This site poses a mixed chemical problem: a binder has to satisfy the backbone hydrogen bonds of an exposed strand edge and cover a hydrophobic patch beside it, all within a rim of charged side chains. The target is a DUF370 domain-containing protein from Bacillota.

Target sequence: MFLHLGGDVIIPKEQVIAIIDMQSAKKAENNKEFIDQAENEELIFEITKKSKAKSFIVTSNNVFFSPISSLTLKKRSEENLGIE

The starting design is a 93-residue minibinder: QEHFNGPGITFRELPPKLEVTITDHEGEEQTVYLVKANKKLRSKFLRILKKKYLKVAKKVSDEELKYLSAAIFMSSVLDFIRESRAEKAKKLQ

Computed backbone of the complex, before any changes:
Amino acid sequence: MFLHLGGDVIIPKEQVIAIIDMQSAKKAENNKEFIDQAENEELIFEITKKSKAKSFIVTSNNVFFSPISSLTLKKRSEENLGIE
Amino acid sequence: QEHFNGPGITFRELPPKLEVTITDHEGEEQTVYLVKANKKLRSKFLRILKKKYLKVAKKVSDEELKYLSAAIFMSSVLDFIRESRAEKAKKLQ
Repeated sequence: MFLHLGGDVIIPKEQVIAIIDMQSAKKAENNKEFIDQAENEELIFEITKKSKAKSFIVTSNNVFFSPISSLTLKKRSEENLGIE
Repeated sequence: QEHFNGPGITFRELPPKLEVTITDHEGEEQTVYLVKANKKLRSKFLRILKKKYLKVAKKVSDEELKYLSAAIFMSSVLDFIRESRAEKAKKLQ
């Protein structure tokens, strides 16, 4: 089963561990040290620019910056669980 | 269960999901959705998080720990990715 993260990016759901909101400027500032460290280690895949990201998705390989909200991605991650 | 609660960090099990509330250095709360699809990966992350959180808890007061919880969480995300990549690299050898 797969999760669509935006653009042309589709990943196996089994790789995803966390979906984190980034829509507020304050949350982006508070996450700055994490983001800087992840960029230095080449762990970030930018589906969208950091400034336009609504969420970031933690996988076992990397972090994705996604233009799709954390609420929408959470709903997509649950679609095959019969809870719609 | 590998869940835990403490200053600045609270787990809520709302089947089919697990939510974690963490507190940043300014006292603002943030909700993280932990995905249920892979229990093994989730358990690995939670063990890394718990270990790091408890290590800091031995060195600071409960009030200080509350305001460090978001930073501890995000640092644990990095450790999780690093360890997962290292394990995959070993399997490819």

Its strand 3 pairs with target I17 and I19, while helix 2 lies across target I20, F34, F56 and V58. Every structure and outcome here is computed rather than measured. Each variant is compared with the incumbent, the best design so far.

## Variant 1: A37W, V77Y

The predicted verdict on A37W with V77Y is strongly destabilizing for binding. In the incumbent, loop residue A37 rests on target K13, and V77 in helix 2 meets target F34 and V58. Two large rings may crowd these sites, but the variant has no reliable pose to check that against.

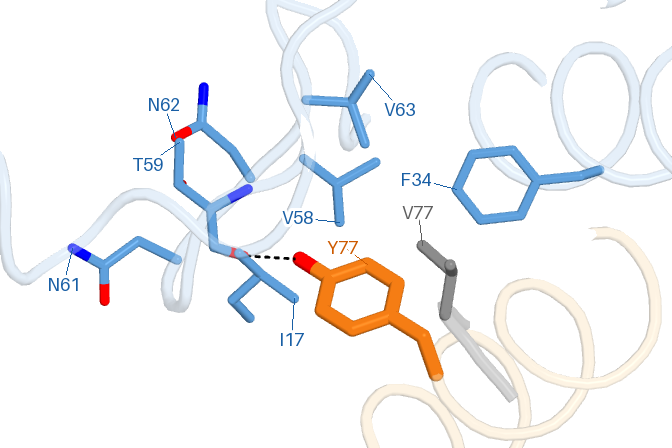
V77Y near target F34 and V58, with the old side chain gray, the new one orange and target residues blue. Here and below, any dashes link polar atoms that lie close in one sampled model; the discussion ignores those that don't recur across predictions.

## Variant 2: E26V, L34V

Modeling suggests that the binder retains its affinity with E26V and L34V. Loop position 26 gives up only a glancing contact with target K26. In strand 3, L34 sits against target A18, whereas the shorter valine just brushes I17 and A18, so snug packing there seems dispensable. The incumbent stays.

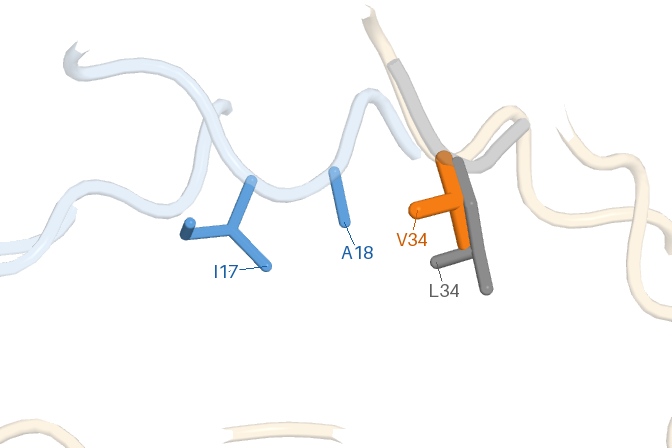
L34V beside target I17 and A18.

## Variant 3: Y33Q, F45G

It would seem that Y33Q with F45G leaves predicted affinity far lower. Binder Y33 pairs its backbone with target I19 and leans on K74, while F45 in helix 1 covers target I17. No trustworthy pose emerges. Both rings are gone and glycine may also loosen the helix, but these effects cannot be separated.

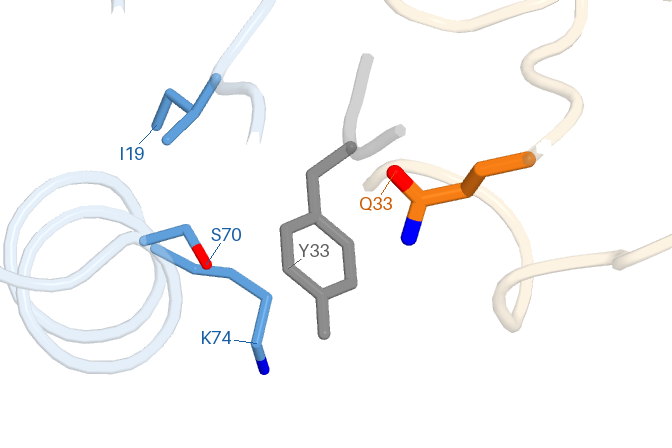
Y33Q laid onto the incumbent's pose, with target I19, S70 and K74.

## Variant 4: E26Q, E28Y

E26Q with E28Y is computed to be neutral for binding. Both binder glutamates only graze target K26. Afterwards, Q26 skims target K27 and E29, and Y28 in strand 3 rests on target K27. The added contact brings no evident benefit, and neither change is kept.

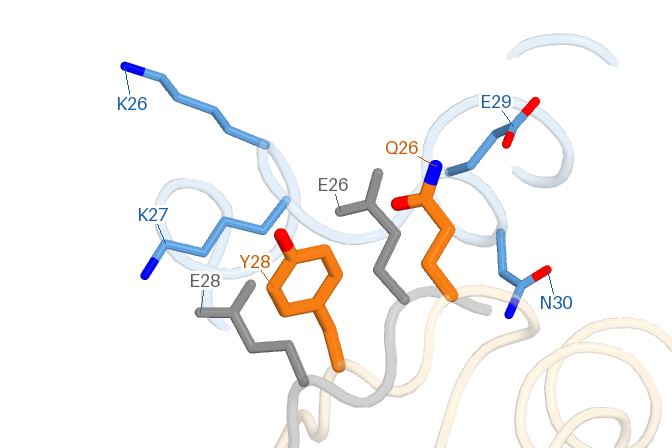
E28Y and E26Q near target K26, K27 and E29.

## Variant 5: L34E, V35I

With L34E and V35I, the modeled binder loses much of its affinity. V35 nestles among target V16, I17 and I19 and bonds to the I17 backbone; isoleucine keeps only the I17 packing. E34 trades leucine's hold on target A18 for faint contacts. The pose shifts, with binder K36 now pairing with target I17. Either the new charge or the extra bulk could be displacing the strand.

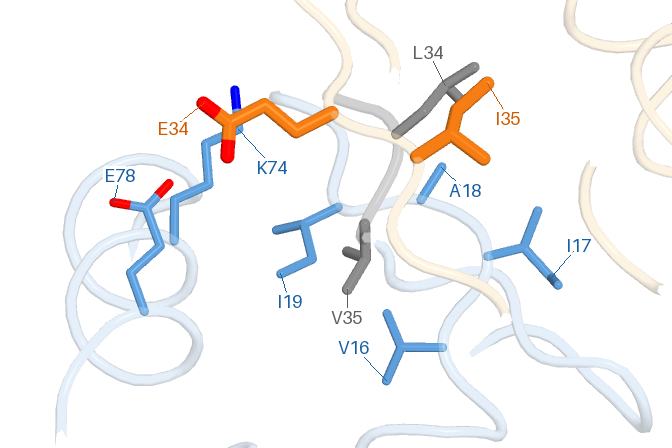
V35I and L34E along target V16, I17, A18 and I19.

## Variant 6: M74F, R85F

M74F and R85F, both in helix 2, appear to leave predicted affinity much lower. F74 meets target I20, F34 and F56 just as methionine does. F85 keeps target L43 but loses arginine's hydrogen bond to the N61 backbone. That loss may matter, as may placing a rigid ring where a flexible chain fits.

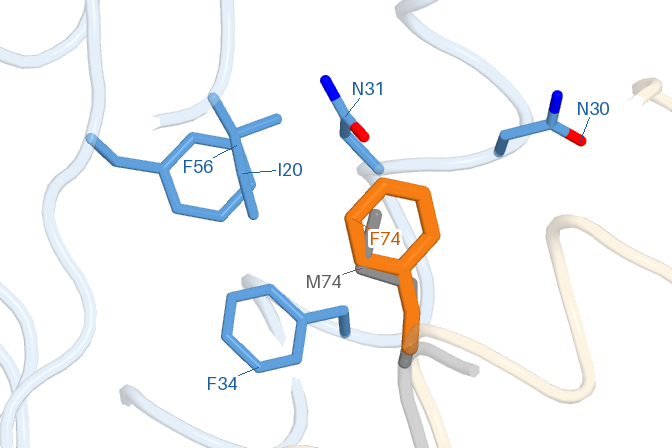
M74F among target I20, F34 and F56.

## Variant 7: Q30K, N38F

For Q30K with N38F, the computed verdict is heavily destabilizing for binding. Q30 in strand 3 lightly brushes target I20, D21 and N31, while loop residue N38 sits against target E14 and hydrogen-bonds to its backbone. A phenyl ring cannot make that bond, although without a dependable pose this explanation is tentative.

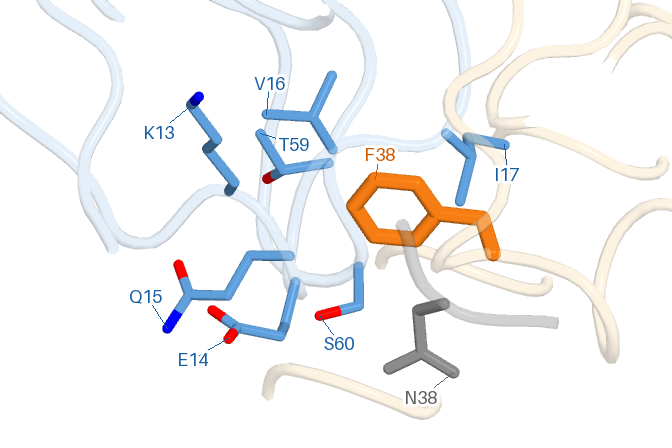
N38F laid onto the incumbent's pose, near target K13, E14 and Q15.

## Variant 8: V35A, V77Y

Modeling suggests that the binder loses affinity upon V35A and V77Y. A35 has no lasting contact, forfeiting valine's packing and its backbone bond to target I17. Y77 keeps target F34 and V58 and also reaches A18 and I20. Tyrosine can apparently fit in this setting, which makes the loosened strand a plausible but unproven cause.

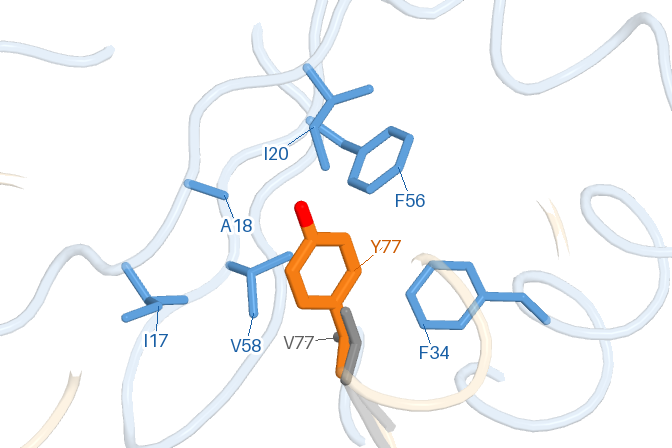
V77Y with target A18, I20, F34 and V58.

## Variant 9: K17V, H25E

It would seem that K17V with H25E leaves predicted affinity higher. Binder K17, in strand 2, holds a positive charge close to target K74, and valine keeps the contact without the charge. Loop position 25 only grazes target N30 either way. Relief of repulsion is the likeliest explanation, though neither change is tested alone. Both carry forward into the new incumbent.

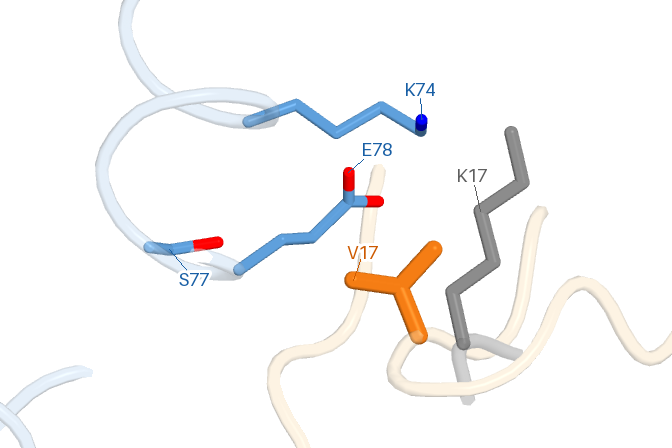
K17V facing target K74, S77 and E78.

## Variant 10: E26N, V77L

E26N with V77L is predicted to be stabilizing for binding. Position 26 goes from no steady contact to a light touch on target K27. L77 meets target F34 and V58 as valine does, perhaps filling the space better, and leucine also generally suits a helix better. The contacts alone do not explain the gain, since binder L41 and L78 actually lose target I17 and A38, respectively. This variant becomes the incumbent.

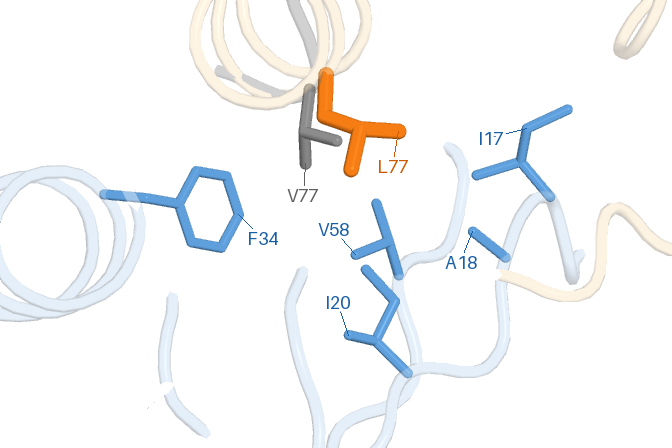
V77L against target F34 and V58.

## Variant 11: E25K, A37L

In the model, E25K and A37L cost the binder affinity. In the current incumbent, E25 lies on target A28 and E29 and hydrogen-bonds to the E29 backbone; lysine holds none of this. L37 keeps target K13 and adds M1, and binder E28 gains a salt bridge to target K26. These additions may not make up for releasing the loop.

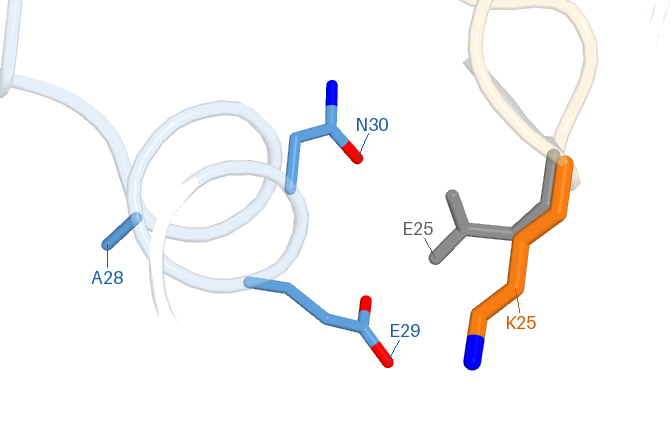
E25K near target A28, E29 and N30.

## Variant 12: P15K, L78Q

P15K with L78Q appears to leave computed affinity lower. Loop position 15 hardly reaches target E78 in either form. Q78 keeps leucine's partners, target F34 and Q37, but binder I81 slips off target L43 and N61. A polar amide may cover F34 less well, and losing proline may make the loop floppier.

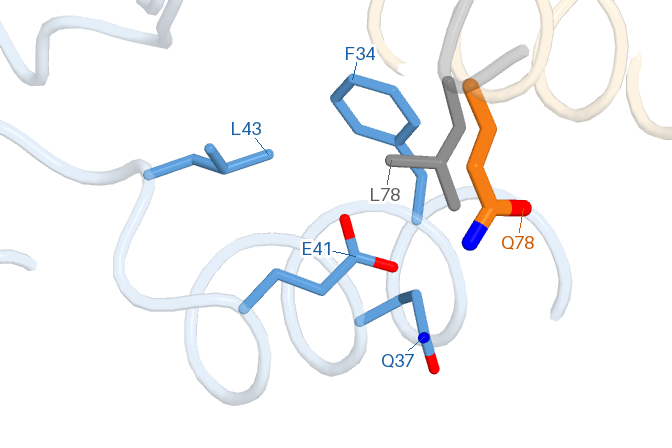
L78Q beside target F34 and Q37.

## Variant 13: L41N, I81F

The predicted verdict on L41N with I81F is sharply destabilizing for binding. L41 in helix 1 rests on target Q15, whereas asparagine only skims E14 and S60. F81 gives up target V58 and reaches N62 and V63 instead. Binder F45 also loses target I17 and binder F80 loses target S60, suggesting that the whole hydrophobic cluster is disturbed.

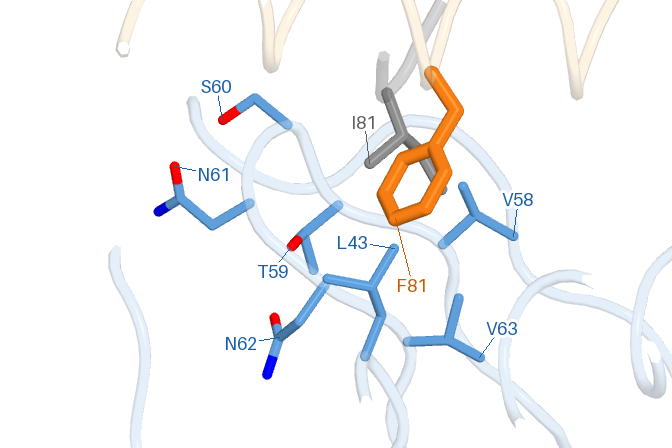
I81F among target L43, V58, N61, N62 and V63.

## Variant 14: L34Y, S84A

Modeling points to a loss of affinity upon L34Y and S84A. Position 34 switches from target A18 to I17, and its neighbor V35 loses the backbone bond to that isoleucine. Position 84 in helix 2 touches target S60 as either residue. The ring may be upsetting the strand pairing, though S84A could contribute.

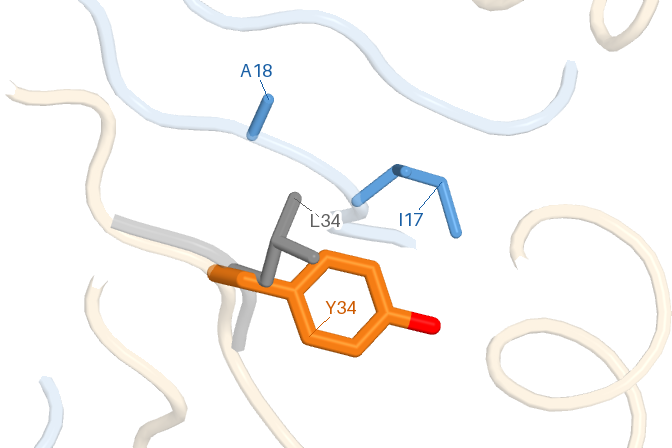
L34Y with target I17 and A18.

## Variant 15: L41W, M74W

It would seem that L41W with M74W leaves predicted affinity far lower. W41 spreads from target Q15 onto E14, I17 and S60, and W74 adds target N30 and a hydrogen bond to N31. Meanwhile binder Q30 and Y33 lose target S24 and S70, respectively, and binder N38 loses its bond to target E14. The bulky rings may gain contacts by prying other parts of the interface apart.

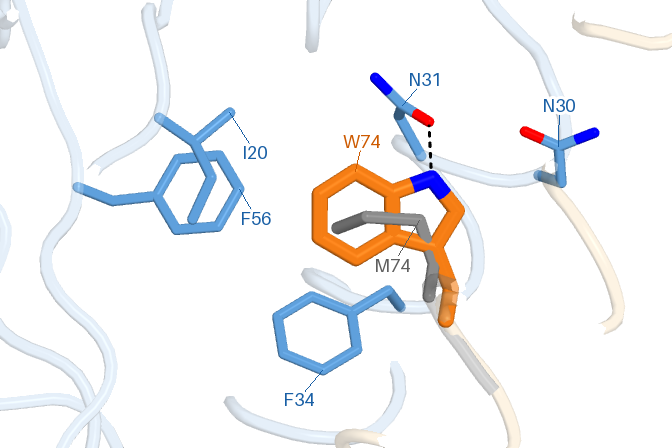
M74W among target I20, N30, N31, F34 and F56.

## Variant 16: L34Y, A89K

L34Y with A89K is computed to be destabilizing for binding. Y34 again swaps target A18 for I17, while position 89 in helix 2 has no persistent target contact before or after. A similar result with two different companion changes points to the tyrosine as the likely cause.

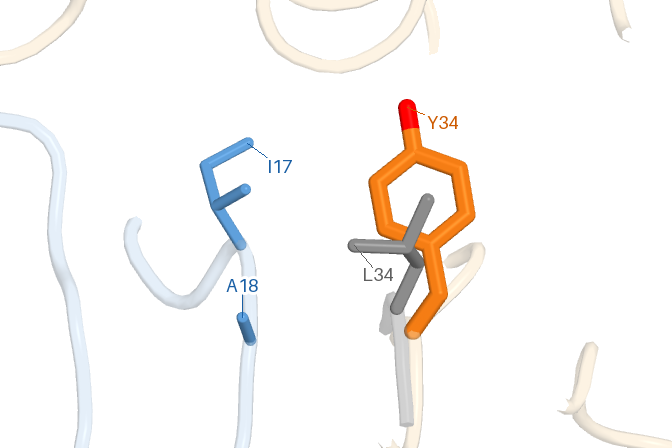
L34Y next to target I17 and A18.

## What this target wants

The best design overall is variant 10, which carries K17V, H25E, E26N and V77L and is predicted to bind far better than the start, with a confidently modeled interface.

Final sequence: QEHFNGPGITFRELPPVLEVTITDENGEEQTVYLVKANKKLRSKFLRILKKKYLKVAKKVSDEELKYLSAAIFMSSLLDFIRESRAEKAKKLQ

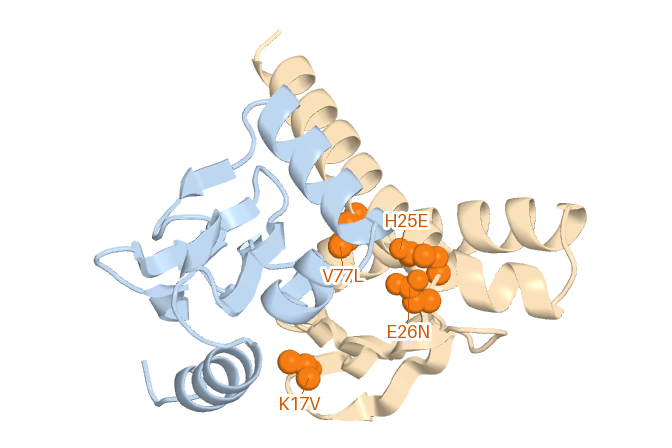
The final complex, with the target pale blue, the binder pale orange and side chains that differ from the start as orange spheres.

The predictions favor a binder strand paired with target I17 and I19, carrying tyrosine at 33, a modest aliphatic residue (leucine or valine) at 34 and valine at 35. Over the target's hydrophobic patch, they favor the medium-sized nonpolar side chains M74, L77, L78 and I81, with binder F45 and F80 covering target I17 and binder L41 on target Q15.

At the rim, the favored design has an uncharged residue at 17, opposite target K74. Binder E25, N38 and R85 hydrogen-bond to the target backbone, and binder R82 forms a salt bridge with target E41.

Because the changes come in pairs, preferences at single positions remain inferences. With that caveat, the predictions favor avoiding positive charge near target K74, polar replacements for the nonpolar contacts, and new aromatic rings in the middle of the interface, even when those rings touch more of the target.